User: A tryptophan sits on a loop of this target, a bacterial DUF3368 domain-containing protein, and a helical minibinder is modelled against it.

The target: MTSVKNIVVVNTSPIIYLSAINKTDLLKKLFGEIFIPGAVKQEIISGGKDTFGFLEIKNEPWIKTKTIENELAKKCLLTDIDDGEAEVIVLAEELKANIIVMDDRLGRKVVRLRGFRVIGTLRLLIAAKEKGIITEVKPLVEKLKEFGFWISADVYKDVLARSNEIT

The starting binder: MKNLENITFKEFLKEMKELAKKNGSKASDNAIKLFSYQAYKFFKKLGQTLSSLKKAYEKAKKNGVPKDLLKLLKLFIESLE

The two are predicted to dock like this:
């Protein structure tokens, strides 16, 4: 007997961006638990306490770290994407994940070509509103912009349109 | 700060914070931290060179990053020139 469940693997930048706006709990509320590979954990930890996400991955039991086993598959991916992104994809294959959360444009393209669903941080905020977990996307995006988040005018307008927050 | 090609994020962030303090920046600590992460990741992906750091500056400027943060990155670039 097999049940369908969401197994979600998350890259570094979504954790950092959500931590910066105090919204890492959206990952828990949307997915219950999430998985990160060792490379993602190490990236955050190596930056020390001043790195967004540091306290969350140290303290939150619903963020599960898993070490990949298929190092050869990782090596094959490193020609196209970085270390953390490669481990995210390999871990997703090992866990038979449904969803990958990743922001990098090339990384997301590779994920889609390998048959996974992928969403970025901004899409995750929209999903949280659609589920009634948050009421507005715009203030969170504005906070990210205030903190220097790189978002083009076109992407900003698209996010507001997709969240039904254009005024 | 001497070895741009091997600079870590922790070291980069430290330099950005020091520049902010020395120059009386109005940017919040959280803004310096998040912007530094984005700038570092972008410049590292392009090879950790002065040229790639200048490209990170232009990318951030094109994306409407607040002037206080852009100034810090510009000052960091100038310190390497």

What surrounds that tryptophan?

Model: Target Trp150 adjoins a hydrophobic patch including Tyr17, Phe52 and Phe147, with acidic residues farther along. Every structure here is computed, and every effect on binding is a judgment from a modelled interface, not a measurement. Mutated residues are the binder's, and their partners the target's.

User: With the start as baseline, do methionine in place of Lys33 and Lys41 and valine in place of Lys45 weaken binding?

Model: Yes, sharply in the prediction, with no reliable placement left. On helix 2, Lys33 lay against Asp50 and Phe52, Lys41 paired with Glu43 and Asp82, and Lys45 with Asp104. Losing those salt bridges plausibly hurts.

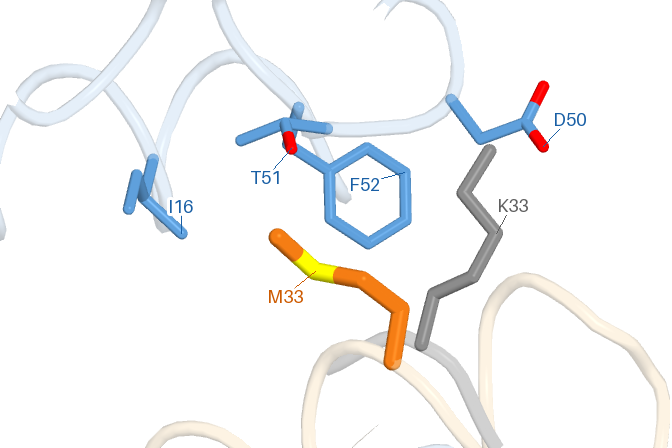
Methionine in place of Lys33 near target Asp50 and Phe52, with the old side chain gray, the new orange and the target blue. Only one of the repeated predictions is pictured each time, with dashes for its possible hydrogen bonds; the text counts only contacts that most of the models share.

User: Is methionine in place of Lys33 with asparagine in place of Phe35 an upgrade?

Model: No, a predicted downgrade. Met33 trades Asp50 for Ile16 and Thr51. Phe35, also on helix 2, rested on Gly148 and Trp150, which the small, polar asparagine only grazes.

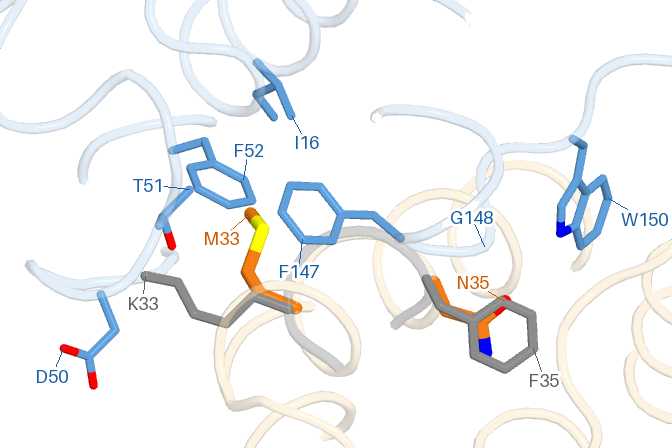
Met33 and Asn35 with target Phe52 and Trp150.

User: Do phenylalanine in place of Gln38 and leucine in place of Phe42 improve binding?

Model: No, predicted binding is worse. Both helix 2 positions still meet Trp150, but position 38 loses Tyr17, Phe149 and a hydrogen bond to Trp150's backbone. A rigid ring may fit poorly there.

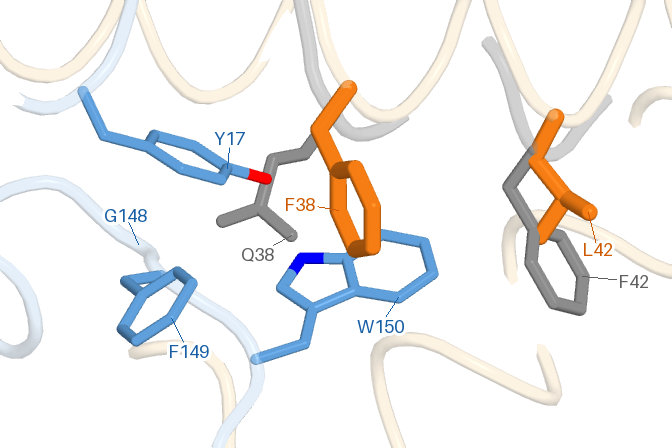
Phe38 and Leu42 with target Tyr17 and Trp150.

User: If we put glutamate in place of Tyr37 and Lys45, do we lose affinity?

Model: Yes, predicted affinity falls steeply, and the binder's position becomes uncertain. Tyr37 on helix 2 covered Ser13, Ile16 and Tyr17. Glutamate lacks that ring, and at 45 it would probably repel Asp104.

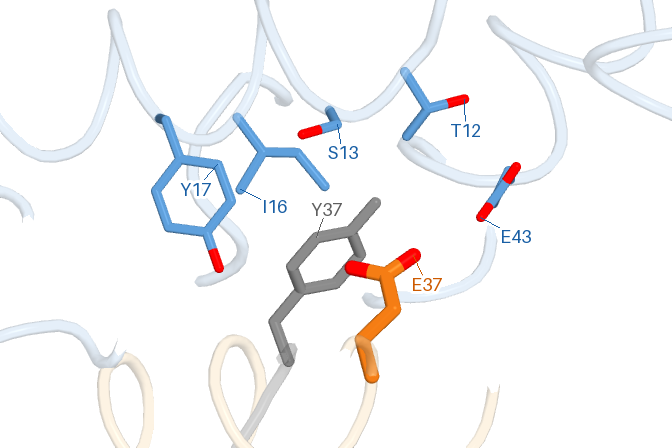
Glu37 with target Ile16, Tyr17 and Glu43.

User: Do aspartate in place of Asn30 and tyrosine in place of Lys45 weaken binding?

Model: Yes, greatly, according to the model. Position 30, early in helix 2, keeps Phe52 and Phe147, though now with a charge against their rings. Tyr45 gives up the Asp104 salt bridge and finds no lasting partner.

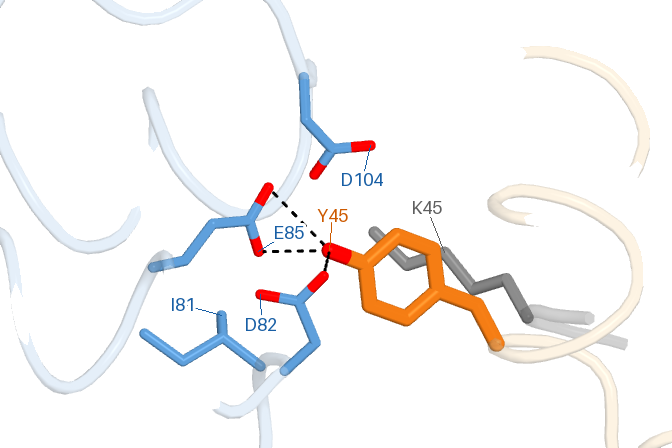
Tyr45 with target Asp82, Glu85 and Asp104.

User: Are leucine in place of Lys10, threonine in place of Ser28 and proline in place of Ala39 an upgrade?

Model: No, a severe predicted downgrade, without a dependable pose. The originals only brushed the target: helix 1's Lys10 at Ser46 and Gly47, the loop's Ser28 at Phe147, and Ala39 at Trp150. Proline may disrupt helix 2.

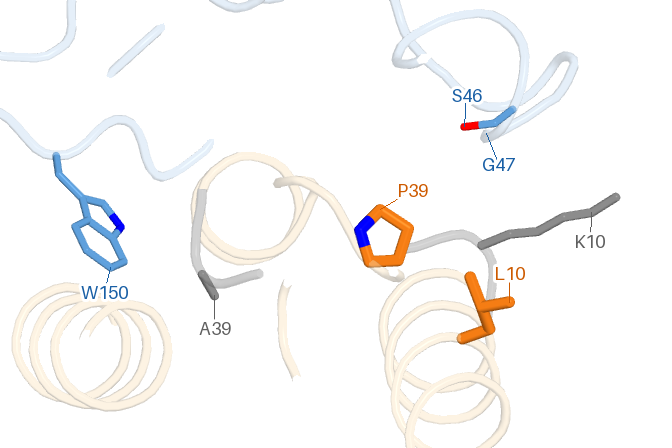
Leu10 and Pro39, overlaid on the baseline pose, with target Ser46, Gly47 and Trp150.

User: Do threonine in place of Lys33 and isoleucine in place of Gln38 improve binding?

Model: Yes, by a large predicted margin, so this becomes the baseline. Thr33 keeps Phe52 and swaps Asp50 for Thr51. Ile38 forgoes glutamine's hydrogen bond but retains Tyr17, Phe149 and Trp150, aromatic neighbours that plausibly suit a branched hydrocarbon. Binder Phe9 also reaches Gly47, and binder Tyr37 reaches Thr12. Neither mutation can be credited alone.

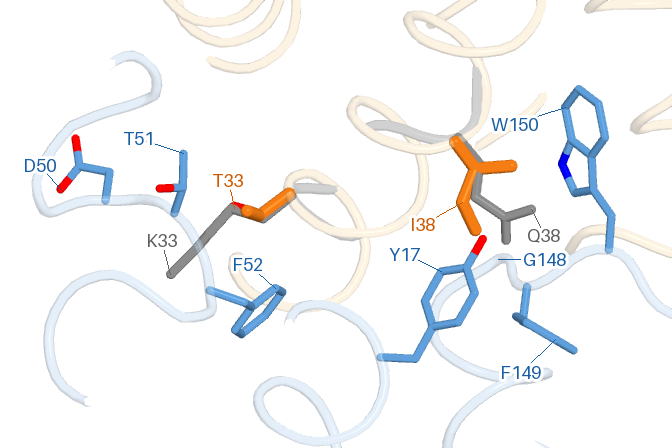
Ile38 and Thr33 with target Tyr17, Phe52 and Trp150.

User: If we put methionine in place of Phe35, leucine in place of Lys41 and asparagine in place of Ala60, do we lose affinity?

Model: Yes, predicted affinity drops heavily, and no convincing pose emerges. Phe35 and helix 3's Ala60 both lay against Trp150, and leucine cannot reproduce Lys41's salt bridges to Glu43 and Asp82. Any of these could matter.

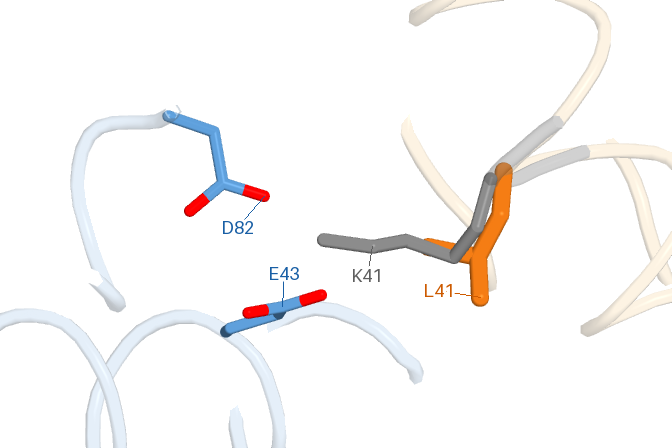
Leu41, overlaid on the baseline pose, with target Glu43 and Asp82.

User: Do tryptophan in place of Tyr37, glutamine in place of Ile38 and arginine in place of Lys45 weaken binding?

Model: Yes, the model says they do. Trp37 gains Glu43 but leaves Ser13 and Tyr17, while binder Phe35 loses Gly148 and its backbone hydrogen bond with Phe147. Gln38 adds hydrogen bonds to the Gly148 and Trp150 backbones, and Arg45 adds Asp82 to its partners Glu85 and Asp104. Those polar gains apparently fail to compensate.

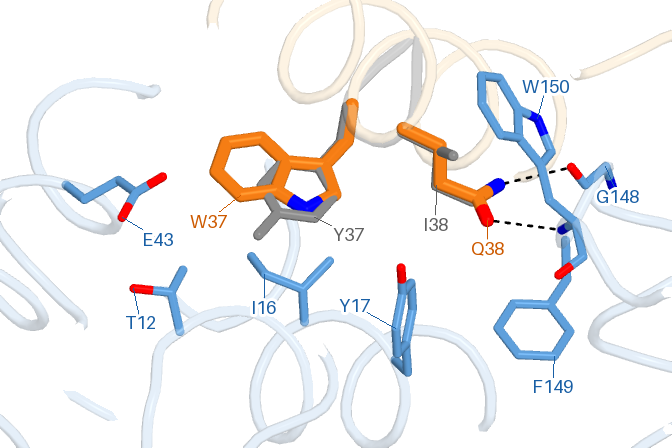
Trp37 and Gln38 with target Tyr17, Glu43 and Trp150.

User: Are threonine in place of Lys45, leucine in place of Ala56 and isoleucine in place of Ala60 an upgrade?

Model: No, a major predicted downgrade. Thr45 loses Glu85 and Asp104. On helix 3, position 56 still skims Trp150 and 60 still rests on it, but binder Lys59 loses Trp150, and binder Asn63 loses Ile151 and Ser152. The added bulk may displace that helix.

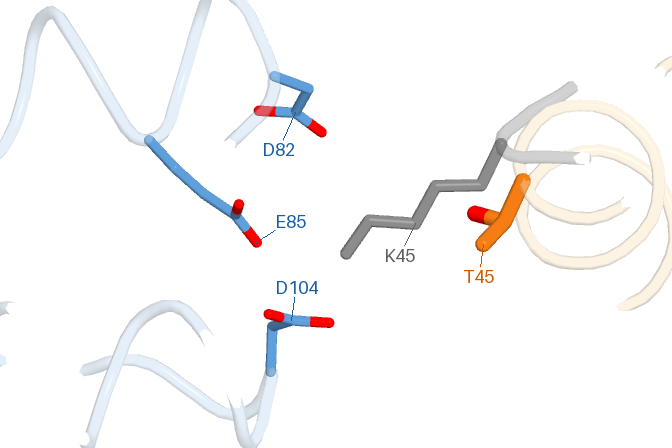
Thr45 with target Asp82, Glu85 and Asp104.

User: Do phenylalanine in place of Pro66 and isoleucine in place of Leu69 improve binding?

Model: No, predicted binding is much worse. Loop position 66 still meets Glu146, and helix 4's position 69 remains marginal, so their own contacts don't explain it. Elsewhere, binder Phe35's hydrogen bond with Phe147 disappears.

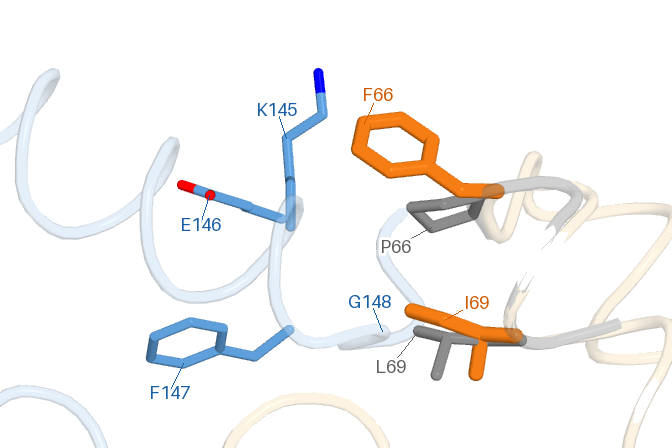
Phe66 and Ile69 with target Glu146 and Phe147.

User: If we put lysine in place of Thr33, tryptophan in place of Tyr37 and glutamate in place of Leu46, do we lose affinity?

Model: No, we are predicted to gain it, and all three enter the baseline. Lys33 leaves Thr51, keeps Phe52 and forms a salt bridge with Asp50. Trp37 covers Thr12, Ser13, Ile16 and Tyr17, as tyrosine did, with a broader ring. Position 46 on helix 2 has no consistent partner either way. Trp37 also appeared in a weaker design, so any benefit may depend on its neighbours.

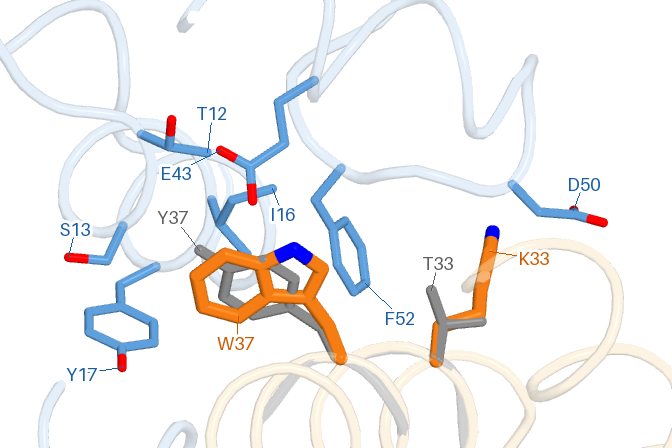
Trp37 and Lys33 with target Ile16, Tyr17 and Asp50.

User: Do glutamine in place of Leu13, valine in place of Ala31 and leucine in place of Ala39 weaken binding?

Model: Yes, substantially in the model. Position 13 on helix 1 lets go of Asp50, as do the salt bridges from binder Lys17 and Lys33. On helix 2, Val31 keeps Phe147 and Leu39 remains peripheral, but binder Phe35 loses Trp150, perhaps through crowding.

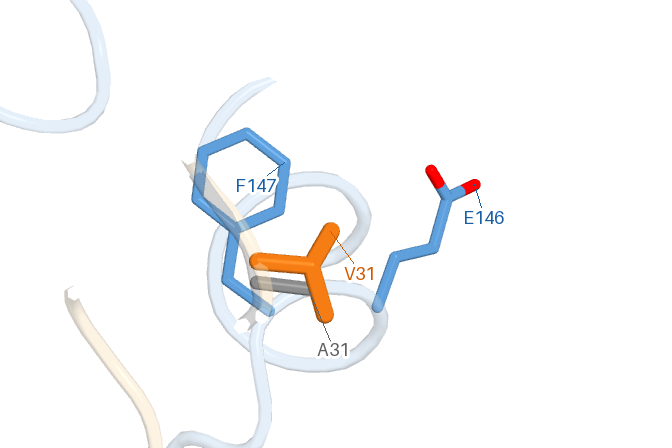
Val31 with target Glu146 and Phe147.

User: Are glutamate in place of Ala39, histidine in place of Lys45 and leucine in place of Ala60 an upgrade?

Model: No, a steep predicted downgrade, with no trustworthy placement. Mostly neutral histidine probably cannot sustain Lys45's salt bridges to Glu85 and Asp104, and both alanines near Trp150 give way to larger groups.

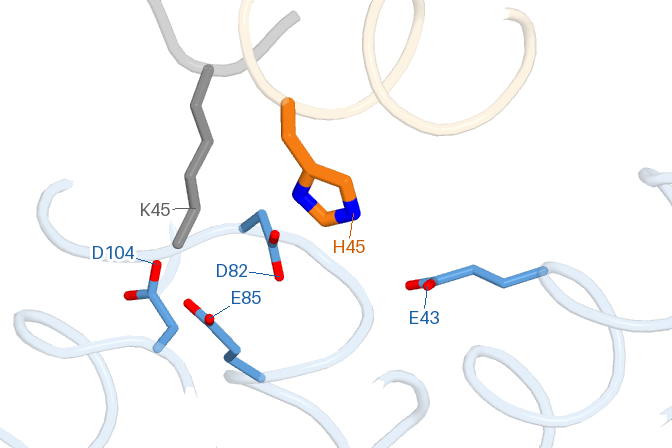
His45 with target Asp82, Glu85 and Asp104.

User: Do phenylalanine in place of Ser28 and glutamine in place of Asn30 improve binding?

Model: No, predicted binding is far worse, and the pose is unresolved. Ser28 skirted Phe147, while Asn30 lay against Phe52 and Phe147. Larger side chains may disturb the entry to helix 2.

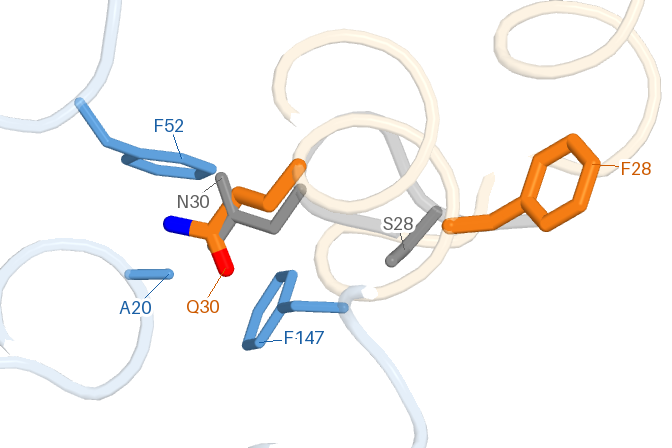
Gln30 and Phe28 with target Phe52 and Phe147.

User: If we put leucine in place of Lys33 and isoleucine in place of Leu34, do we lose affinity?

Model: Yes, predicted affinity plunges, with no credible pose. Leu33 cannot form the Asp50 salt bridge. Leu34 on helix 2 nestled among Tyr17, Ala20, Phe52 and Phe147, where isoleucine's branch nearer the backbone may fit badly.

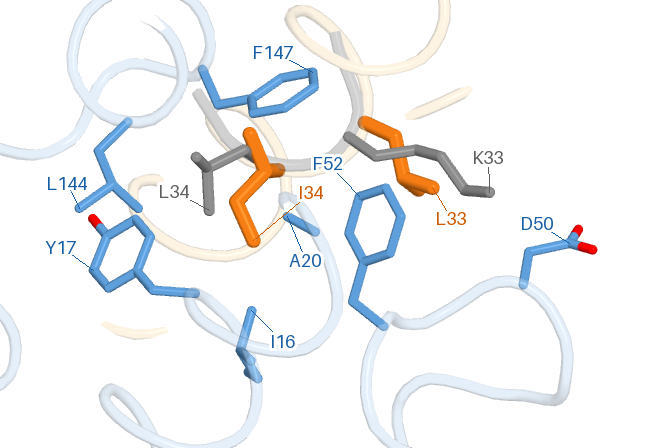
Ile34 and Leu33 with target Tyr17, Asp50, Phe52 and Phe147.

User: Which design comes out best?

Model: The one with tryptophan in place of Tyr37, isoleucine in place of Gln38 and glutamate in place of Leu46, with Lys33 restored. It is predicted to bind far better than the start, through a confidently modelled interface.

Its sequence: MKNLENITFKEFLKEMKELAKKNGSKASDNAIKLFSWIAYKFFKKEGQTLSSLKKAYEKAKKNGVPKDLLKLLKLFIESLE

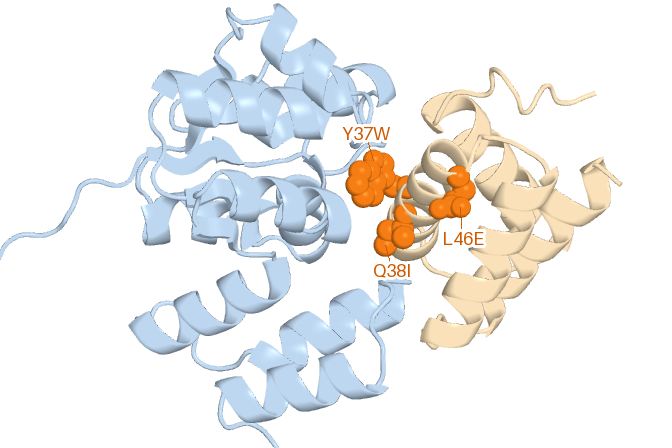
The final complex, with the target pale blue, the binder pale orange and side chains differing from the start as orange spheres.

User: What does this target want from a binder?

Model: The predictions favor a hydrophobic face on helix 2: Leu34 between target Tyr17, Phe52 and Phe147, an aromatic ring at 37 over target Ile16 and Tyr17, and Phe35, Ile38 and Phe42 around target Trp150. Helix 3 meets that tryptophan through Lys59, a small Ala60 and Asn63.

They also favor positive charge on both flanks: binder Lys17 and Lys33 for target Asp50, and binder Lys41 and Lys45 for target Glu43, Asp82, Glu85 and Asp104. Position 33 is more flexible, since a strong design carries threonine there.

Every design combines mutations, so individual blame is inferred, but the predictions argue against removing charge at 41 or 45, enlarging the alanines at 31, 39 or 60, and putting proline within helix 2.